# Side-chain replacements in a nanobody against a phage protein

The site on this phage protein posed a mixed chemical problem. Aromatic and aliphatic side chains, which favor burial, lay among charges and amides that need water or a polar partner, on a surface built from helices and loops. The binder was a 122-residue nanobody (VHH).

Target sequence: MKRHRQWHNDIKYTPRSYDNLLPYDISELLIAHRCKIKMSDDVLADKIGIYTWQLKALLERRILPNESVCKTIVNYLREVE

Starting nanobody: QVQLVESGGGLVQAGGSLRLSCAASGFTLSTYAMAWFRRAPGKEREFVAAIIWSDGKTFYTDSVKGRFTISRDHAKNTVSLQMNSLRPEDTAVYYCAAFEGSGQRSQTKIYWGQGTRVTVSA

Backbone model:
Amino acid sequence: MKRHRQWHNDIKYTPRSYDNLLPYDISELLIAHRCKIKMSDDVLADKIGIYTWQLKALLERRILPNESVCKTIVNYLREVE
Amino acid sequence: QVQLVESGGGLVQAGGSLRLSCAASGFTLSTYAMAWFRRAPGKEREFVAAIIWSDGKTFYTDSVKGRFTISRDHAKNTVSLQMNSLRPEDTAVYYCAAFEGSGQRSQTKIYWGQGTRVTVSA
Repeated sequence: MKRHRQWHNDIKYTPRSYDNLLPYDISELLIAHRCKIKMSDDVLADKIGIYTWQLKALLERRILPNESVCKTIVNYLREVE
Repeated sequence: QVQLVESGGGLVQAGGSLRLSCAASGFTLSTYAMAWFRRAPGKEREFVAAIIWSDGKTFYTDSVKGRFTISRDHAKNTVSLQMNSLRPEDTAVYYCAAFEGSGQRSQTKIYWGQGTRVTVSA
């Protein structure tokens, strides 16, 4: 039984972890990241290893990344943090 | 597996129009987009246009915006590319592509057609 999560000081402020994130969560992290950077969509798409139209569709929340693209996005985000 | 057959290529004078068509068979529920790419002589294959299968949203490379229109026929599993105001620099082999978000542990799959040649003469 673990009660440390219930204490007022038990809320763990964990450094950003990408483990167990759903494709939706990973997409939202990339969208938030996009708002902070100045590189073009072409450059960002190339760094992630996807087509620019795929990046645009993802940023518009029209598609979710599959497992392979999720891994690529996570790897990119880890590199720039 | 997804099989793609392009048609509609040919020789046309600058300023003219062509309509390319791509018939898809073996379409799966995981196919989320169809696209057109092209390869000009001596160049690498480049993106032209894409359409999201479920909602019809379209994307274009800048050099074709306003001149080319990608469209889908959801019932027939076909995608078309209407090419207007053609220029000699549009000369290329045009490839249809299907983008599949394939099943678990598989890589993203892109199925390519064999290509259809478009030649735009001055």

All structures and outcomes below were computed, and none was confirmed by experiment. Numbering runs sequentially along each chain, without an antibody scheme. Each mutant was made from the incumbent, the best design up to that point, and compared with it.

## F59Q

When F59Q was set against the incumbent, its predicted binding was far inferior. In the binder's CDR2, Phe59 had rested against target Trp53, Lys56 and Ala57. With glutamine, no reliable complex emerged. A flexible, polar amide probably could not cover this helical surface as the flat ring had.

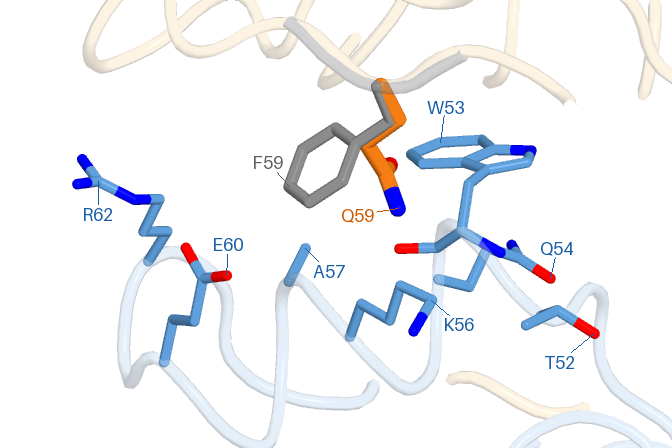
F59Q is overlaid on the earlier pose near target Trp53, Lys56 and Ala57, with the old side chain gray, the new one orange and target residues blue. Only one of the repeated predictions is pictured each time, with dashes for its possible hydrogen bonds; the text counts only contacts that most of the models share.

## G101A

For G101A, the model predicted greatly impaired binding. Gly101 in CDR3 had only grazed target Asn66, yet adding a methyl group left the nanobody without a dependable placement. That slight contact did not explain the loss, although a change in loop conformation was possible.

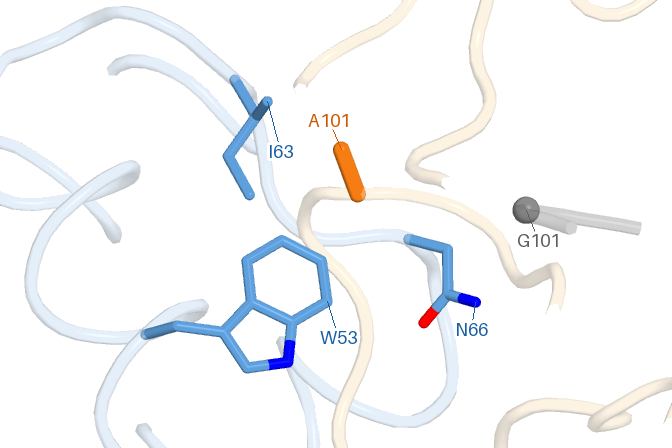
G101A is overlaid on the earlier pose beside target Trp53, Ile63 and Asn66.

## G101Y

Judged against the incumbent, the G101Y mutant's modelled hold was far looser. A large phenolic side chain now occupied the position that had brushed target Asn66, and the docking became uncertain. Since alanine had also fared badly, the ring's bulk seemed unlikely to be the whole cause.

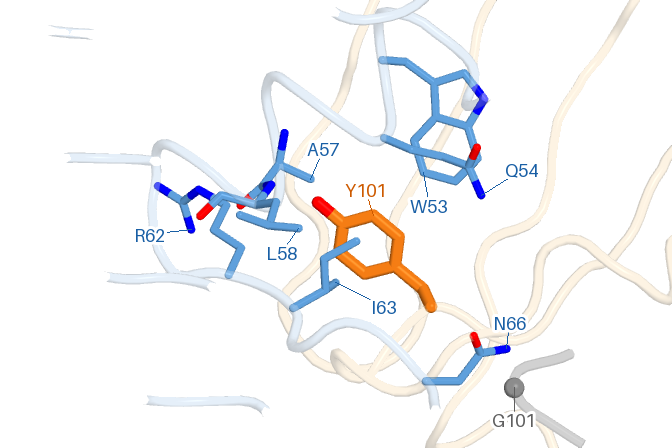
G101Y is superimposed on the earlier pose among target residues including Trp53, Gln54, Ile63 and Asn66.

## A50K

The A50K mutant was far inferior to the incumbent in computed binding. Ala50 of CDR2 had placed its methyl group against target Trp53, whereas lysine gave no trustworthy arrangement. A long, charged chain probably found neither room nor adequate solvation beside the indole ring.

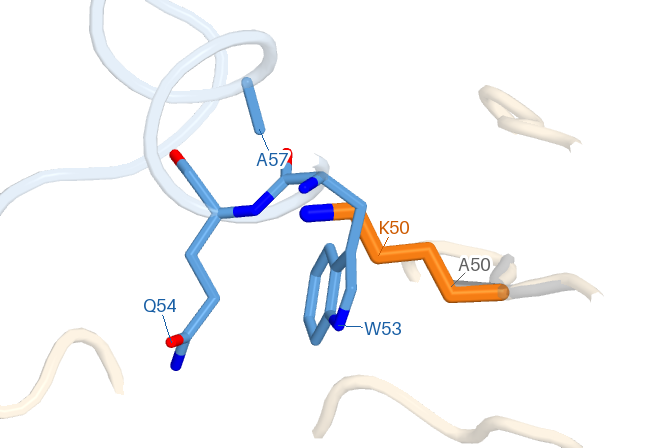
A50K is overlaid on the earlier pose with target Trp53, Gln54 and Ala57.

## D55F

The prediction for D55F was severely impaired binding. Asp55 in CDR2 had formed a salt bridge with Arg62 in a target loop. Phenylalanine removed the charge, and the complex could no longer be placed with confidence. The carboxylate may also have offset repulsion between that arginine and the binder's nearby Lys57.

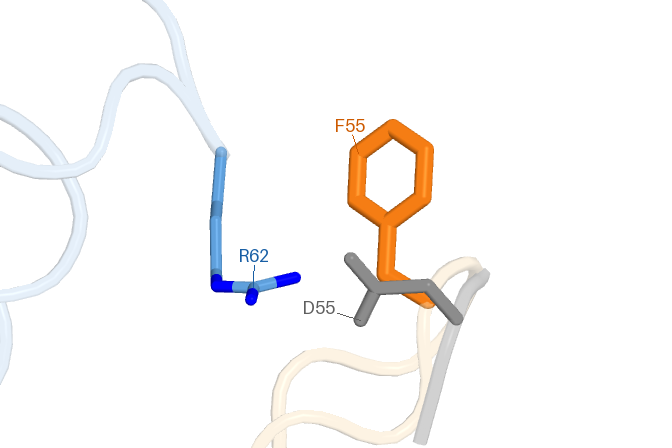
D55F is superimposed on the earlier pose next to target Arg62.

## F99L

With F99L, the expected hold was much looser than the incumbent's. Phe99 of CDR3 had lain against both target Tyr51 and Trp53, but the leucine mutant had no well-defined pose. Leucine preserved hydrophobicity, which suggested that the ring's shape and area also mattered.

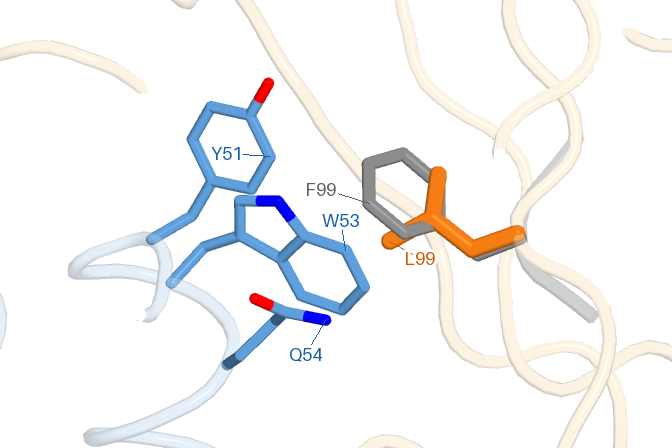
F99L is overlaid on the earlier pose near target Tyr51, Trp53 and Gln54.

## Y32R, F99Y, R105N and T108V

Set against the incumbent, the mutant combining Y32R, F99Y, R105N and T108V showed far inferior predicted binding. Tyr32 in CDR1 had touched target Trp53 and Ile63 and hydrogen-bonded to Gln54, while binder Phe99 had met the target's aromatic pair. Arg105 and Thr108 in CDR3 had lacked stable partners. No credible complex remained. The two aromatic positions were the likelier causes, but the replacements could not be judged separately.

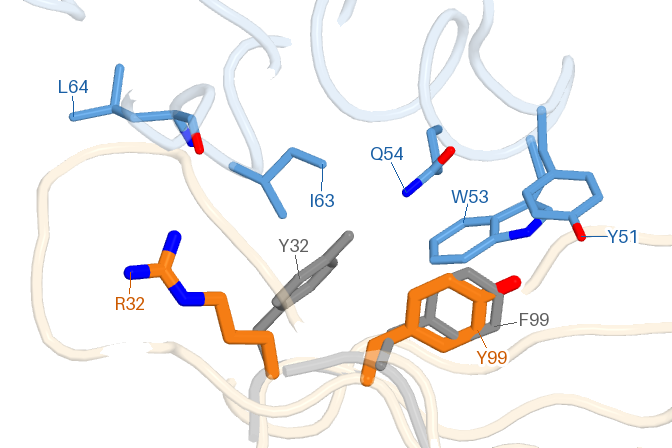
Y32R and F99Y are overlaid on the earlier pose near target Tyr51, Trp53, Gln54 and Ile63.

## Y32K

Modelling of Y32K indicated greatly impaired binding. Tyrosine had supplied both a ring against target Trp53 and Ile63 and a hydrogen bond to Gln54. Lysine left the pose unresolved, perhaps because it could donate hydrogen bonds but offered no comparable flat surface.

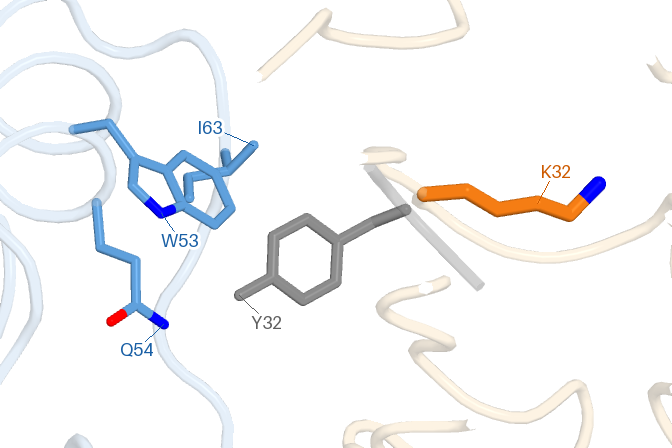
Y32K is shown with target Trp53, Gln54 and Ile63.

## E100R

Relative to the incumbent, E100R had a looser predicted hold. Glu100 in CDR3 had made no persistent contact with the target, and the arginine mutant could not be reliably positioned. The contacts therefore did not explain the cost of this charge reversal.

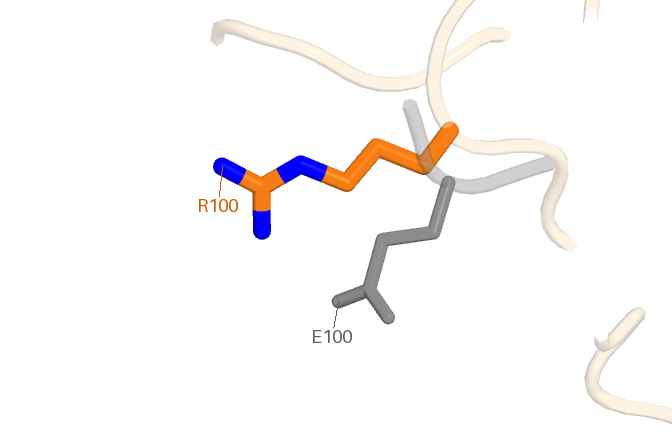
E100R is shown with no target residue close enough to be drawn.

## F99E

Compared with the incumbent, F99E was computed to be a far inferior binder. The ring that had adjoined target Tyr51 and Trp53 gave way to a carboxylate, and no convincing pose was obtained. Burying that charge would probably have added a desolvation cost to the loss of aromatic packing.

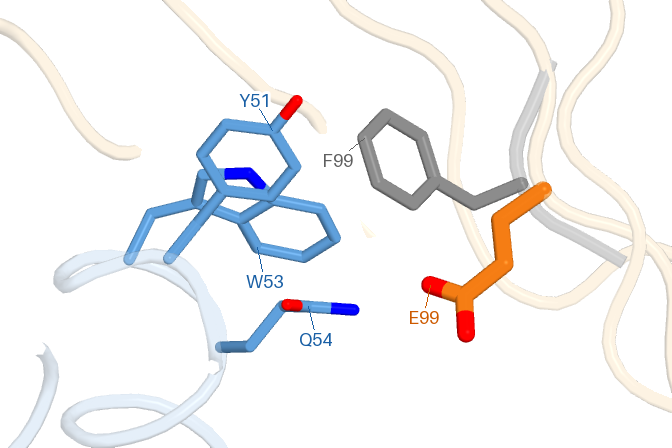
F99E is superimposed on the earlier pose beside target Tyr51, Trp53 and Gln54.

## K109D

For K109D, the model predicted improved binding. Lys109 in CDR3 had lacked a steady partner, whereas aspartate formed a hydrogen bond with target Asn66. Binder Arg105 also came to rest against target Gly49. A short hydrogen-bond acceptor plausibly suited the asparagine's amide better than a long, mobile donor. This mutant became the incumbent.

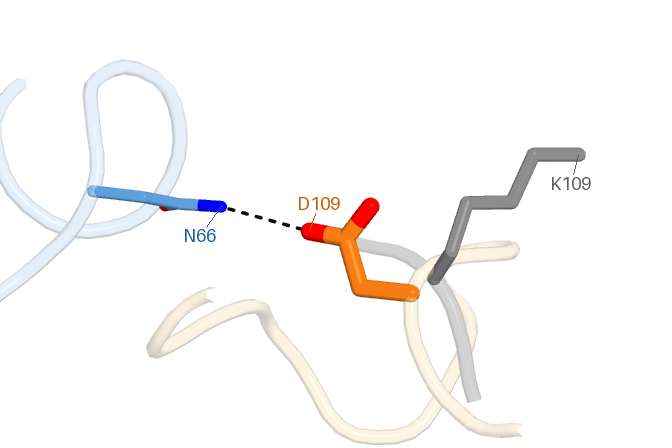
K109D is shown beside target Asn66.

## E100L

Judged against the new incumbent, the E100L mutant's modelled hold was firmer. Where glutamate had made no lasting contact, Leu100 hydrogen-bonded through its backbone to target Asn66. Binder Ile52 gained contact with target Ile63, while binder Arg105 left target Gly49. Because leucine's side chain cannot form hydrogen bonds, the benefit was probably indirect, arising from how CDR3 settled. E100L was carried forward with K109D.

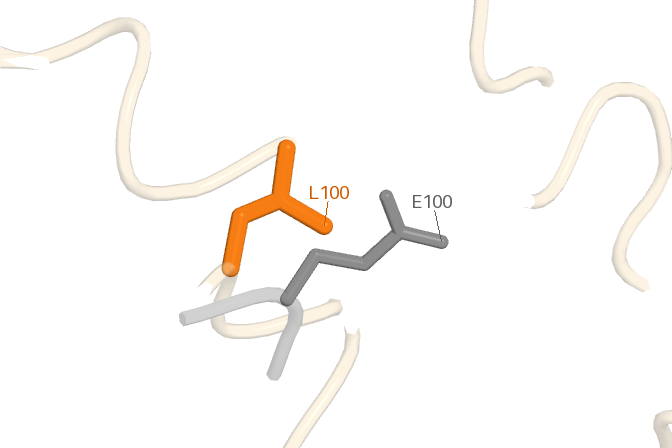
E100L is shown without target residues, none being near enough to draw.

## Y32N, I52T, R105Y and I110L

The mutant carrying Y32N, I52T, R105Y and I110L was far inferior to the incumbent in predicted binding. Asn32 exchanged tyrosine's contacts with target Trp53, Gln54 and Ile63 for a hydrogen bond to the backbone of target Leu64. Thr52 in CDR2 kept target Ile63 but lost Trp53.

In CDR3, position 105 remained unengaged, and Leu110 lost isoleucine's faint contact with target Tyr51, although Asp109 gained packing against target Asn66. Reduced nonpolar coverage of the target's tryptophan was a plausible cause, but no single replacement was isolated.

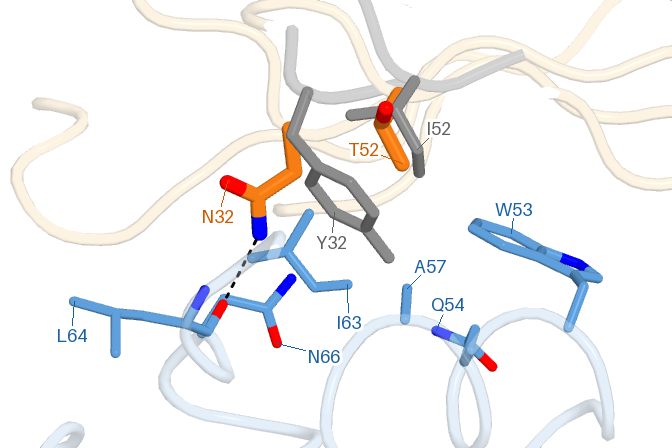
Y32N and I52T are shown near target Trp53, Gln54, Ile63 and Leu64.

## I52L, F99Y, L100F and R105I

The calculation for I52L, F99Y, L100F and R105I together gave severely impaired predicted binding. The pose shifted, and binder position 105, previously unengaged, set its isoleucine against target Gln54, Leu58 and Ile63 and made backbone hydrogen bonds with Leu64 and Asn66. Binder Leu52 kept target Ile63 but traded Trp53 for Arg62.

Meanwhile, Tyr99 retained target Trp53 but lost Tyr51 and Gln54, Phe100 lost the bond to target Asn66, and binder Tyr32 parted from target Trp53. The new contacts apparently did not compensate for these losses.

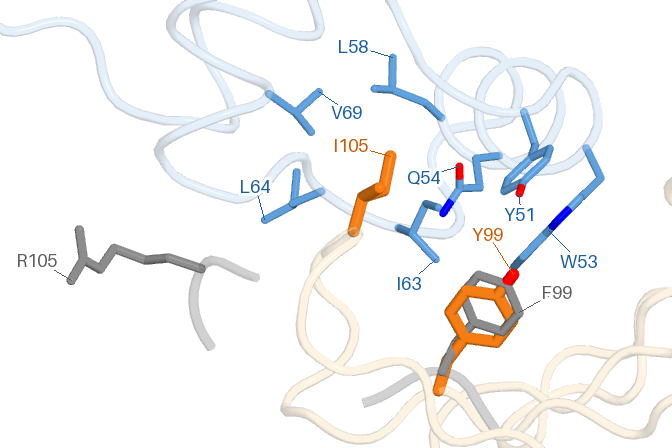
R105I and F99Y are shown near target Tyr51, Trp53, Leu58 and Ile63, with the old binder laid onto the new pose.

## S54R, L100E, G101T and R105G

With S54R, L100E, G101T and R105G, the predicted hold was firmer than the incumbent's. In a shifted pose, Arg54 of CDR2 hydrogen-bonded to the backbone of target Arg62, where serine had lacked a regular partner. Thr101 replaced glycine's glancing contact at target Asn66 with packing against Ile63 and a backbone-to-backbone hydrogen bond with Leu64. The restored Glu100 gave up leucine's backbone bond and only skimmed target Leu64 and Asn66, while Gly105 just reached target Glu67.

Binder Ile52 gained target Arg62, and binder Tyr32 lost its contacts with target Trp53, Gln54 and Ile63. Closer pairing with the target loop may have outweighed the losses. Threonine's acceptance where alanine and tyrosine had fared badly could have depended on its shape or on the other changes, so the credit belonged to the set. All four replacements were carried forward.

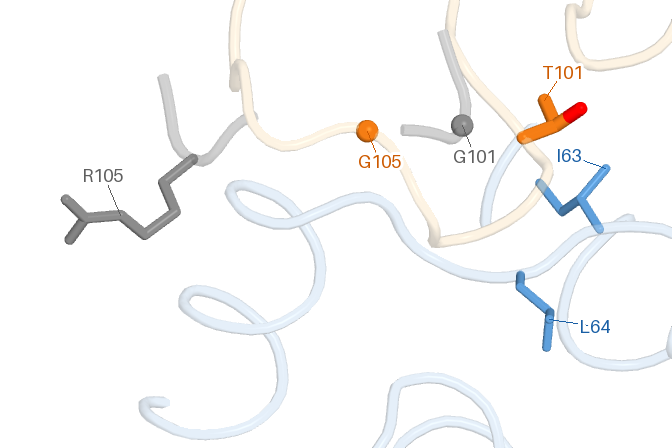
R105G and G101T are shown with target Ile63 and Leu64, the old binder being laid onto the new pose.

## A50M

Set against this incumbent, A50M showed far inferior computed binding. Alanine's close fit against target Trp53 gave way to an uncertain pose. Methionine is uncharged, so its result alongside that of lysine pointed to limited space as the shared difficulty.

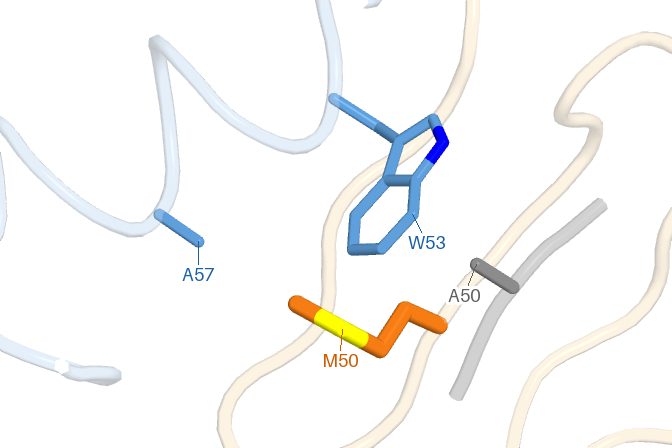
A50M is shown beside target Trp53 and Ala57.

## F99I

The model predicted impaired binding for F99I. In the incumbent, Phe99 reached target Tyr51, Trp53 and Gln54, whereas isoleucine retained only Trp53. The shorter, branched side chain apparently could not span the same patch.

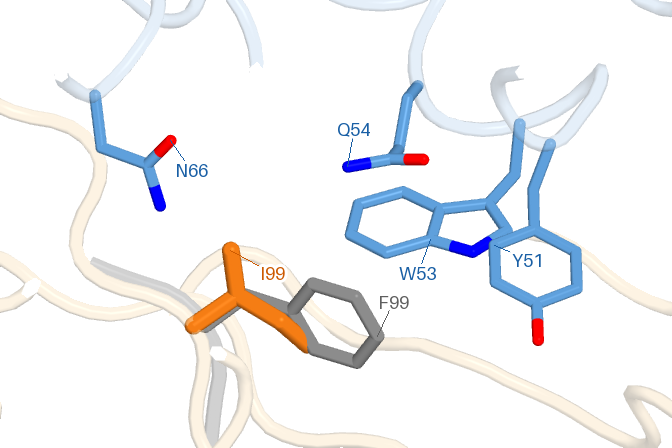
F99I is shown with target Tyr51, Trp53, Gln54 and Asn66.

## I52T, T101R, S106D and T108S

Judged against the incumbent, the mutant with I52T, T101R, S106D and T108S had a far looser expected hold. Thr52 kept target Ile63 but lost Arg62. Arg101 gave up threonine's packing on target Ile63 and its backbone bond with Leu64, merely brushing Asn66 and Glu67. Further along CDR3, Asp106 lost serine's marginal contact with target Glu67, and Ser108 lost threonine's packing against it.

The pose shifted, with binder Tyr32 regaining target Gln54 and Ile63 and binder Asp109 bonding again to target Asn66. These gains seemed insufficient to offset weaker pairing with the target loop, though the individual contributions remained unknown.

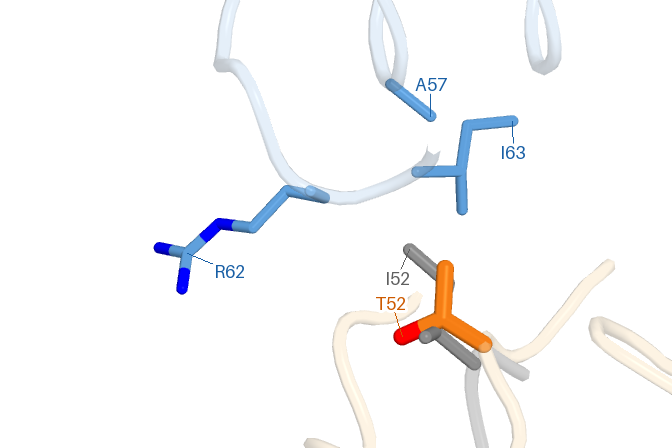
I52T is shown near target Ala57, Arg62 and Ile63.

## F99M

Compared with the incumbent, F99M was inferior in predicted binding. Methionine maintained contact with target Trp53 but lost Tyr51 and Gln54, as isoleucine had. A flexible nonpolar chain thus appeared to be an incomplete substitute for the broad, rigid ring.

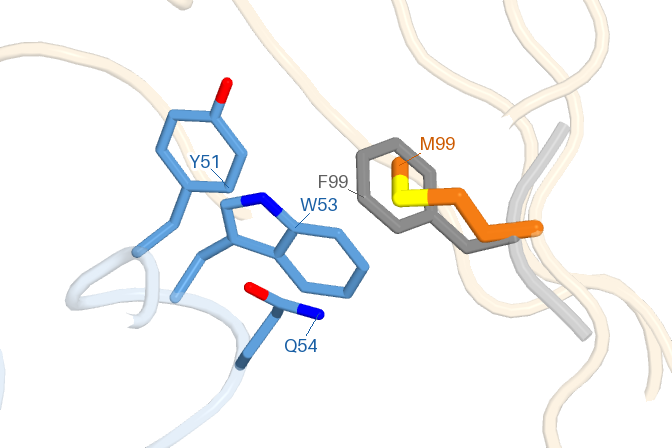
F99M is shown beside target Tyr51, Trp53 and Gln54.

## The design with S54R, G101T, R105G and K109D

The best design overall carried S54R, G101T, R105G and K109D, with position 100 returned to its original glutamate. Its predicted binding was far better than that of the starting nanobody, and its interface was modelled with confidence.

Final sequence: QVQLVESGGGLVQAGGSLRLSCAASGFTLSTYAMAWFRRAPGKEREFVAAIIWRDGKTFYTDSVKGRFTISRDHAKNTVSLQMNSLRPEDTAVYYCAAFETSGQGSQTDIYWGQGTRVTVSA

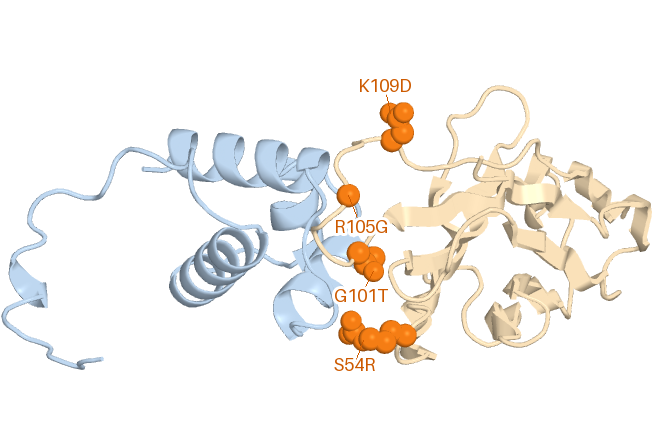
The whole final complex is shown with the target pale blue, the binder pale orange and the side chains that differ from the start as orange spheres.

## What the predictions favored

The predictions favored a fitted nonpolar surface around target Trp53, supplied by binder Ala33, Phe47, Ala50, Phe59 and Phe99, with Phe37 and Phe99 covering target Tyr51. Phenylalanine was preferred to every alternative tried at binder positions 59 and 99, and the small alanine was preferred at 50. Ala33 and the framework residues Phe37 and Phe47 were never varied, so their roles rested on contacts alone.

Along the target loop from Arg62 to Leu64, the favored binder offered a carboxylate at 55 for the salt bridge, isoleucine at 52 for packing, and Arg54 and Thr101 for hydrogen bonds to the backbone. The last two were supported only as part of a set with Glu100 and Gly105. Aspartate was preferred to lysine at binder position 109, although its bond to target Asn66 did not persist in the final pose.

The predictions argued against long side chains at binder position 50, loss of the acid at 55, and polar or aliphatic substitutes for the contacting phenylalanines. In the starting design, they also disfavored lysine at 32, arginine at 100, and alanine or tyrosine at 101. Overall, they favored added contact with the target loop when the phenylalanine packing around target Tyr51 and Trp53 was preserved.